# Shaping a Minibinder for a DUF4390 Protein

A tryptophan stands out from a helix of our target, a DUF4390 domain-containing protein from Gammaproteobacteria. Around it lies a hydrophobic patch, bordered by a helix bearing alanines and glutamates. What should a binder offer such a surface?

The target sequence: MAVLLLLSFGAWAQAQRFEIRSAYIEPSEGVYQLNATLVFDLAEGARAAIREGSPLTLDLEIVLHRSRKYWLDENIATLGQQYELNFHALSERYLVRNLNSGEQNSYPTLDAALDSLRVISNLPILDESLVMPGSRHEISLRAHLDVRTMPDALRFIVFWANDWRQTSEWYTWSPQI

The starting minibinder, 63 residues long: SDAVDAILEAFWKSLGQQEIDDPKEKAREILDSVPDDGEEGEKIKARVKELAKRYLGVDLDDD

Predicted complex (target, then binder):
Amino acid sequence: MAVLLLLSFGAWAQAQRFEIRSAYIEPSEGVYQLNATLVFDLAEGARAAIREGSPLTLDLEIVLHRSRKYWLDENIATLGQQYELNFHALSERYLVRNLNSGEQNSYPTLDAALDSLRVISNLPILDESLVMPGSRHEISLRAHLDVRTMPDALRFIVFWANDWRQTSEWYTWSPQI
Amino acid sequence: SDAVDAILEAFWKSLGQQEIDDPKEKAREILDSVPDDGEEGEKIKARVKELAKRYLGVDLDDD
């Protein structure tokens, strides 16, 4: 008697989670720079809120550890990087601003602005002088996405739409540094 | 306001594109979660009832 397990390929392929798909660092001019790819999406309710002027924030939490064979891991640094996405109704453009550096870019569509947040490129996170040669280092990365609620009367929506506030799992790796 | 109405409509439209086991029960739970904020709260509840009928096909007035 043979039992075939048929997986619902279509349903699984359409499932979306807020996650960090990949991350790595590269040295550039004395500083290690973070590159990461995020997976997330927003349903039409949250998208409408952004078009009506609600800001979206993306917070990256970056924790740098040094591994010790016979002791507890040492926390070297905890860093926060924030981005903000706003719609400018008069120009009908979306502005993505790095809140740490003040750098900003303008996009013609919400999807283009969201795509810019899905790819973190060349973010400086670690001065090479903080690296201990011969030690094992670990980096943990977590992302938090929050669509700011508009009028207080609509705060109840967050209980029914889980894509307005999303937090990834920790993504941890040991870079070769 | 226009912003409030646009957001509520987009939320309900998206909800109506999902498969829901008991649409009337879901819509009732959402309606019951609306804060009781006087006149503004009553306007939102009325709008929620309208949107539930439009996008989920349920009538919340008889409860």

All structures and outcomes here come from computational prediction, and real binding may differ. Each candidate carries mutations to the incumbent, the best binder so far, and they are kept only if the candidate takes its place.

## The face of the first helix

Binder Val4 rests against target Pro151 and Leu154. Does changing valine 4 to alanine make it bind better? No, predicted binding is far worse. No reliable binding geometry emerges, probably because alanine is too short to cover those hydrophobic side chains.

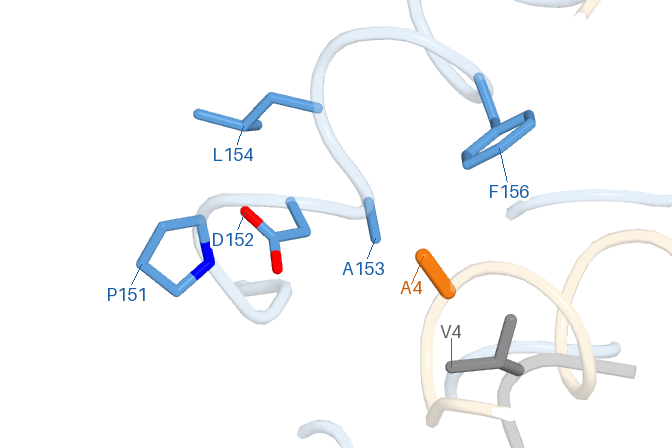
Valine 4 to alanine, with the old side chain gray, the new one orange, and target residues including Pro151 and Leu154 blue. The close-ups each come from a single predicted structure, whose polar contacts are dashed; the text counts only contacts that most of the models share.

One turn along, binder Leu8 also touches target Leu154. What verdict describes the predicted effect of leucine 8 to alanine? Decline, and a large one. The binder's placement becomes uncertain, suggesting that Leu154 needs cover from this side too.

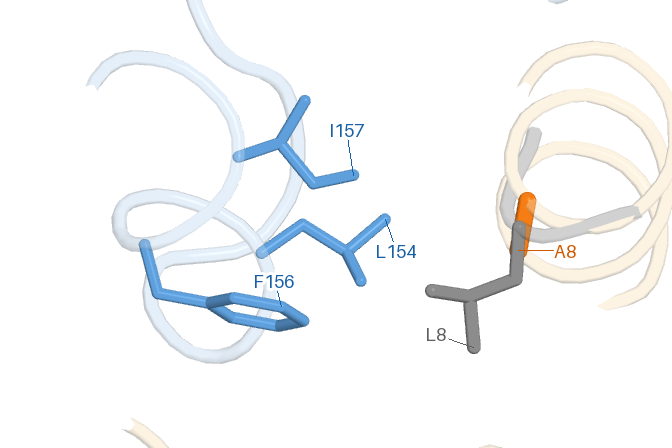
Leucine 8 to alanine, laid onto the incumbent's pose beside target Leu154, Phe156 and Ile157.

Binder Ala10 only grazes target Glu44, Gly45 and Ala48. Does alanine 10 to asparagine raise binding? It doesn't; it is predicted to lower it. The complex is poorly defined, perhaps because a larger, polar side chain fits badly where the helices approach each other.

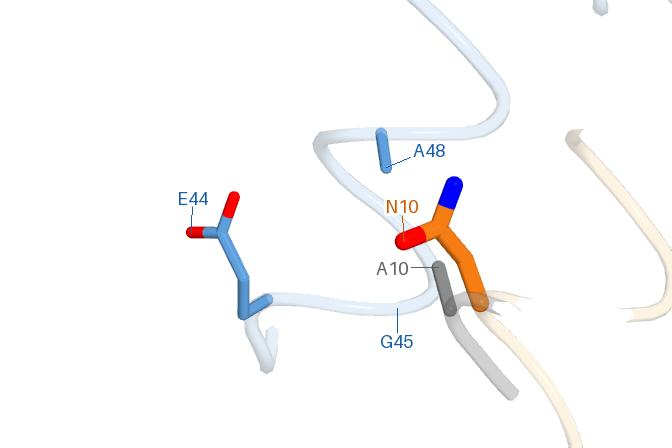
Alanine 10 to asparagine, with target Glu44, Gly45 and Ala48.

## Around the rim

Binder Ser14 brushes target Ala43 and Glu44, binder Glu29 lies against target Trp160, and binder Lys43 has no lasting contact. Could we order serine 14 to aspartate, glutamate 29 to leucine and lysine 43 to arginine together without fear of losing binding? Yes, binding is expected to improve, and this becomes the incumbent.

Asp14 settles against Ala43 and Glu44 and hydrogen bonds to the target backbone at Glu44 and Gly45. Leu29 still touches Trp160, binder Lys26 loses its contact there, and Arg43 remains unengaged. Aspartate suits the exposed backbone amides at the start of a helix, so it is a plausible contributor, though the mutations cannot be separated.

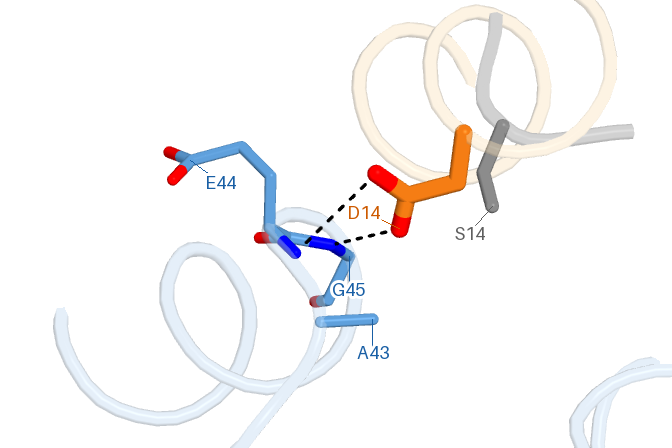
Serine 14 to aspartate, with target Ala43, Glu44 and Gly45.

Binder Ala3 just reaches target Glu52. Does alanine 3 to lysine favor binding or disfavor it? The prediction strongly disfavors it. No dependable arrangement appears. Opposite charges can attract, but there may be too little room here for lysine.

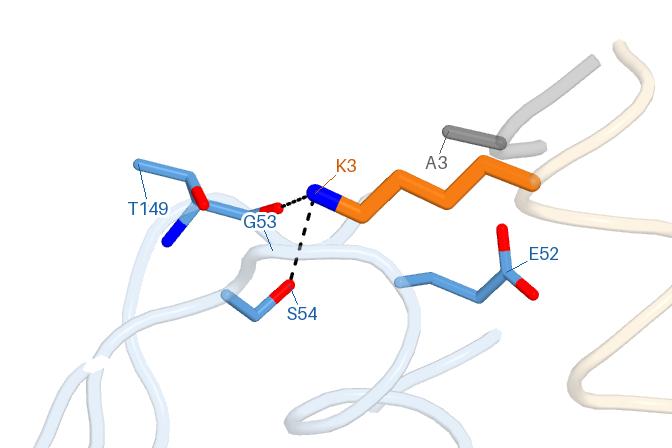
Alanine 3 to lysine, with target Glu52, Ser54 and Thr149.

Binder Glu9 has no regular partner, Leu29 touches target Trp160, and binder Ile44 meets target Ala153 and Phe156. How does affinity respond to glutamate 9 to aspartate, leucine 29 to glutamate and isoleucine 44 to valine? Predicted affinity rises, and all three carry forward.

Asp9 stays off the target. The restored Glu29 touches Trp160, as binder Lys26 does again, while Val44 keeps Phe156 but gives up Ala153. The contacts single out no cause, although leucine at 29 appears dispensable.

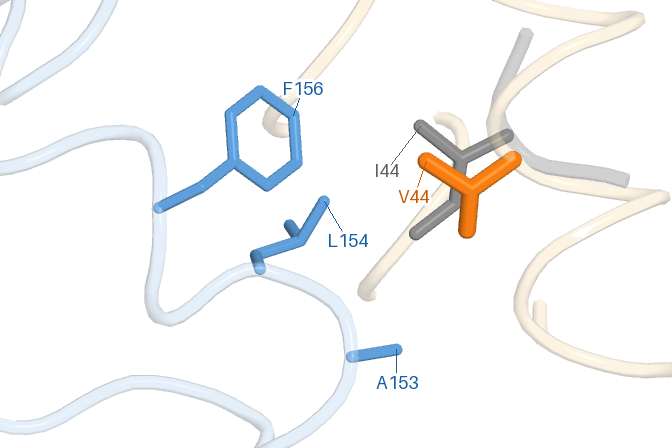
Isoleucine 44 to valine, with target Ala153, Leu154 and Phe156.

## The hydrophobic center and the loops

Binder Ile7 nestles among target Ala49, Glu52, Pro151 and Leu154. Binder Pro35 lies on target Arg155 and Phe156, and binder Val44 shares Phe156. Do isoleucine 7 to valine, proline 35 to serine and valine 44 to glutamine make a better binder? No, it is predicted to bind far worse. Its position on the target is unresolved. Each mutation trims a nonpolar side chain or makes it polar, so any could be responsible.

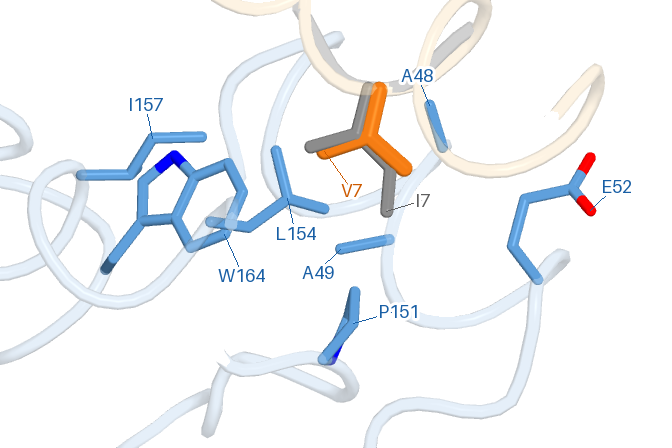
Isoleucine 7 to valine, with target Ala49, Glu52, Leu154 and Trp164.

Binder Val4 and Ile7 share target Pro151 and Leu154. Binder Asp37 forms a salt bridge with target Arg155, though it also sits near the like charge of target Asp152. What is predicted for valine 4 to threonine, isoleucine 7 to tryptophan and aspartate 37 to glutamate? Decline, and steeply so. No convincing complex forms in the calculation. A buried hydroxyl, an oversized ring or a displaced charge could each explain it.

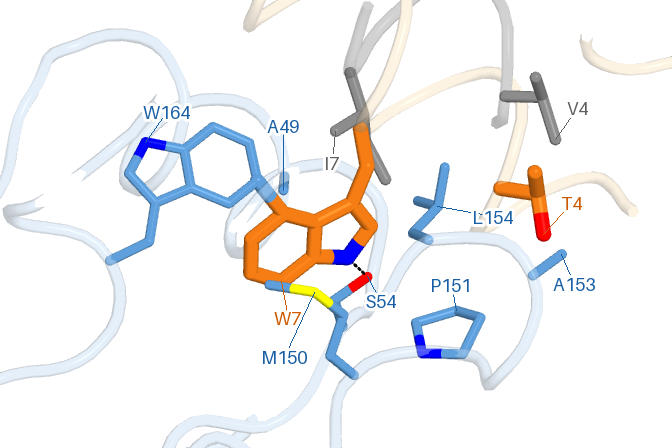
Isoleucine 7 to tryptophan and valine 4 to threonine, with target Ala49, Pro151, Leu154 and Trp164.

Binder Gln18 sits in a loop, without persistent target contact. Does glutamine 18 to glutamate raise binding? It does in the prediction, giving a new incumbent. Glu18 finds no partner either, though binder Ile7 now also touches target Ala48. The contacts do not clearly explain the gain.

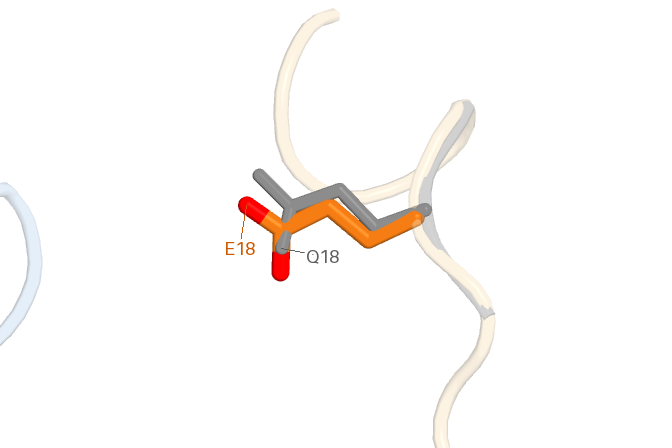
Glutamine 18 to glutamate, with the earlier binder laid onto the new pose and no target residue near enough to draw.

Binder Ser1 is free of the target, Val34 leans on target Phe156, and binder Asp37 pairs with target Arg155. Is it safe to order serine 1 to aspartate, valine 34 to leucine and aspartate 37 to proline? No, binding is expected to drop sharply. Asp1 stays free and Leu34 retains Phe156, but the salt bridge disappears, as does binder Pro35's contact with Arg155. Releasing that arginine is a likely cost, although no mutation is isolated.

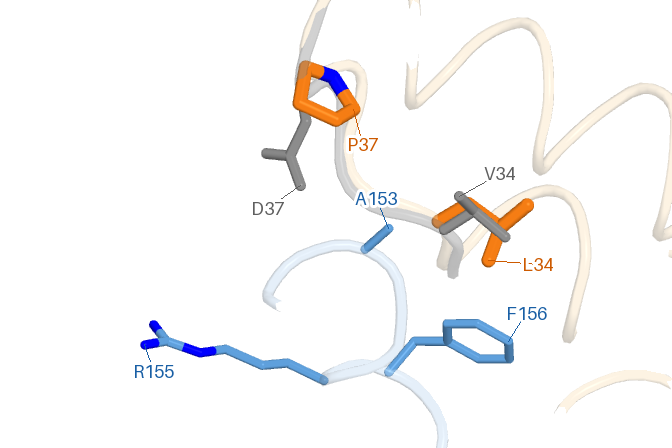
Valine 34 to leucine and aspartate 37 to proline, with target Ala153, Arg155 and Phe156.

Consider binder Val34 alone, against target Phe156. Does valine 34 to alanine favor binding or disfavor it? It heavily disfavors predicted binding. Ala34 still reaches Phe156, yet binder Pro35 and Asp37 both lose target Arg155. Valine's shape may hold the loop where its neighbors can engage, which would also fit the leucine candidate.

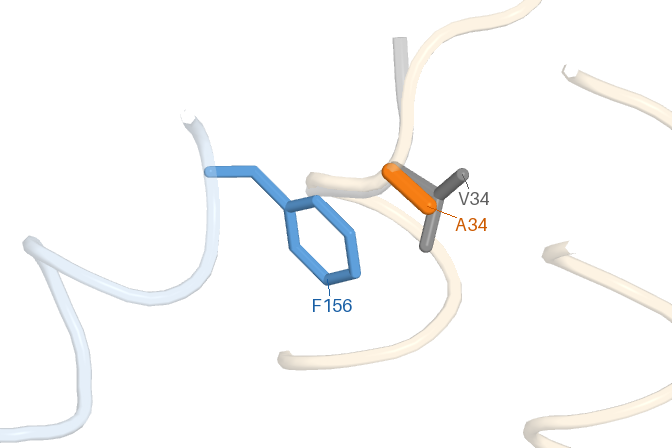
Valine 34 to alanine, with target Phe156.

## Between the target's helices

Binder Ile7 now touches target Ala48, Ala49, Glu52, Leu154 and Trp164. What does isoleucine 7 to methionine do to affinity? Predicted affinity falls a long way. Met7 keeps Ala49, Leu154 and Trp164 but loses Ala48 and Glu52, and binder Asp14 slips off target Ala43. Hydrophobicity alone seems insufficient: a flexible chain may fill this space less well than branched isoleucine.

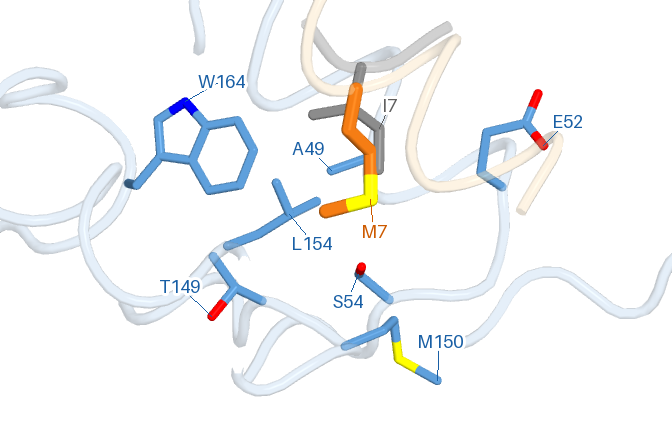
Isoleucine 7 to methionine, with target Ala49, Glu52, Leu154 and Trp164.

In the incumbent, Ala3 sits against target Glu52 and Pro151, Ile30 against target Phe156 and Trp160, and Glu40 against target Ala153. Do alanine 3 to leucine, isoleucine 30 to leucine and glutamate 40 to arginine improve binding? No, computed binding is far worse. The binder has no trustworthy placement. Crowding at position 3 would fit the earlier lysine result, but the other mutations may share the blame.

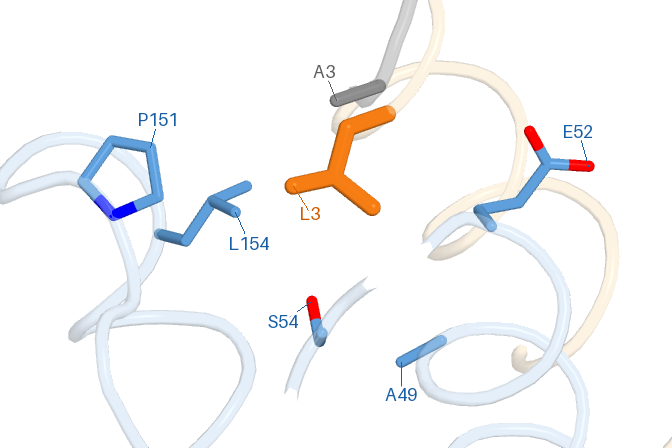
Alanine 3 to leucine, with target Glu52, Pro151 and Leu154.

Binder Phe11 lays its ring against target Ile157, Trp160 and Ala161. Which word sums up the prediction for phenylalanine 11 to isoleucine? Decline, by a wide margin. Ile11 keeps Ile157 and reaches target Trp164 but loses Trp160 and Ala161, while binder Asp14 loses target Ala43. A broad aromatic face probably matters beside Trp160.

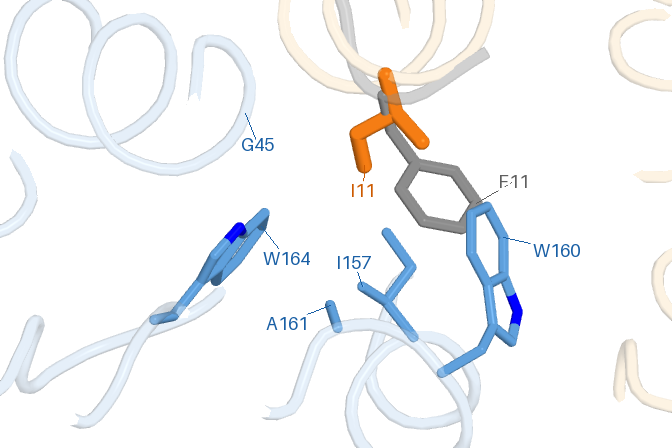
Phenylalanine 11 to isoleucine, with target Ile157, Trp160, Ala161 and Trp164.

Start again from binder Phe11 and those same partners. Does phenylalanine 11 to tryptophan raise binding? It does, as modelled, and this candidate becomes the incumbent. Trp11 holds target Ile157 and Trp160 and trades Ala161 for Phe156. Binder Val44 gains target Leu154, while binder Ile7 gives up target Ala48. The larger ring likely spans the target's aromatic residues more fully.

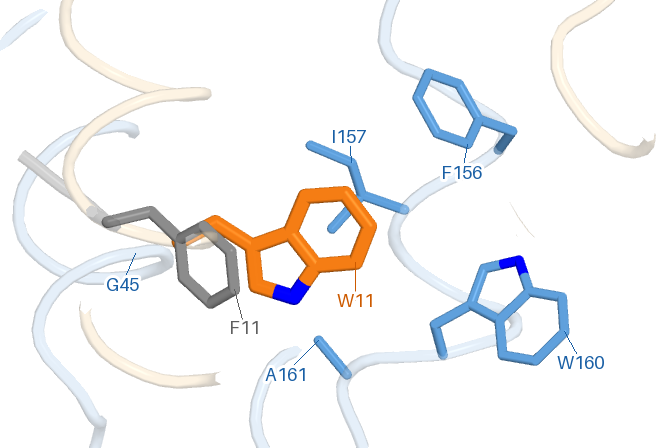
Phenylalanine 11 to tryptophan, with target Phe156, Ile157 and Trp160.

Binder Ile7 lies among target Ala49, Glu52, Leu154 and Trp164. Could we order isoleucine 7 to tryptophan without risking binding? No, predicted binding drops greatly. No credible docking remains, presumably because the ring is too bulky for a space that isoleucine fits.

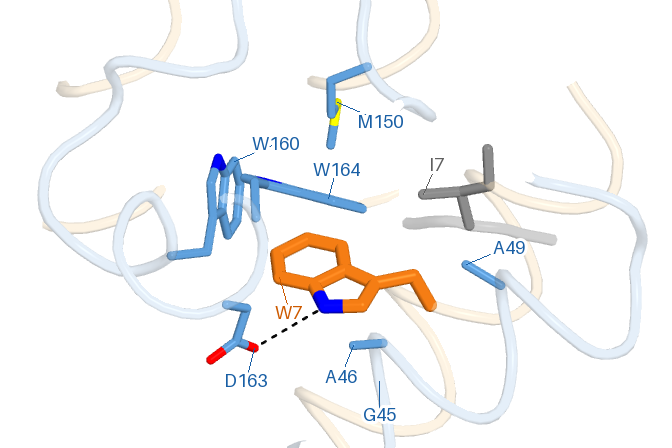
Isoleucine 7 to tryptophan, with target Ala49, Met150, Trp160 and Trp164.

## The whole interface

The best design is the candidate that introduces Trp11, predicted to bind far better than the start. It also carries Asp9, Asp14, Glu18, Arg43 and Val44.

Its sequence: SDAVDAILDAWWKDLGQEEIDDPKEKAREILDSVPDDGEEGERVKARVKELAKRYLGVDLDDD

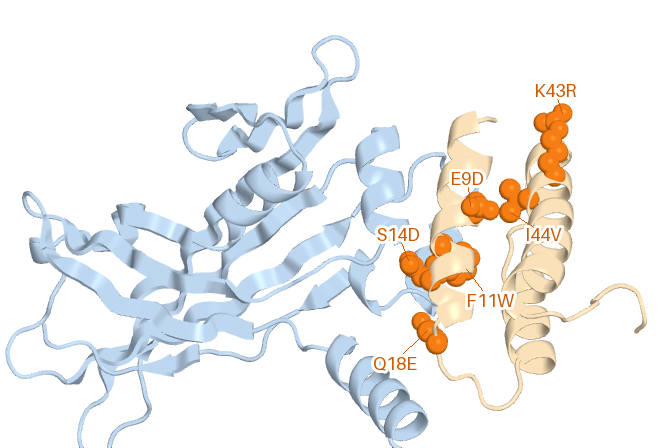
The final complex, with the target pale blue, the binder pale orange, and side chains that differ from the start as orange spheres.

So what does this target want? The predictions favor a closely fitted hydrophobic face on the binder's first helix: Val4, Ile7 and Leu8 around target Leu154, and an aromatic residue at 11, preferably tryptophan, against target Phe156, Ile157 and Trp160. Small alanines suit binder positions 3 and 10.

Around that core, the favored design places Asp14 against the target backbone at Glu44 and Gly45. Binder Glu29, Ile30 and Ser33 surround target Trp160, with the serine supplying a hydrogen bond. Binder Val34, Pro35 and Val44 cover target Phe156, and binder Asp37 pairs with target Arg155.

The predictions argue against shrinking binder positions 4, 8 or 34, enlarging 3 or 10, replacing Ile7, removing the ring at 11, or pulling the loop away from target Arg155.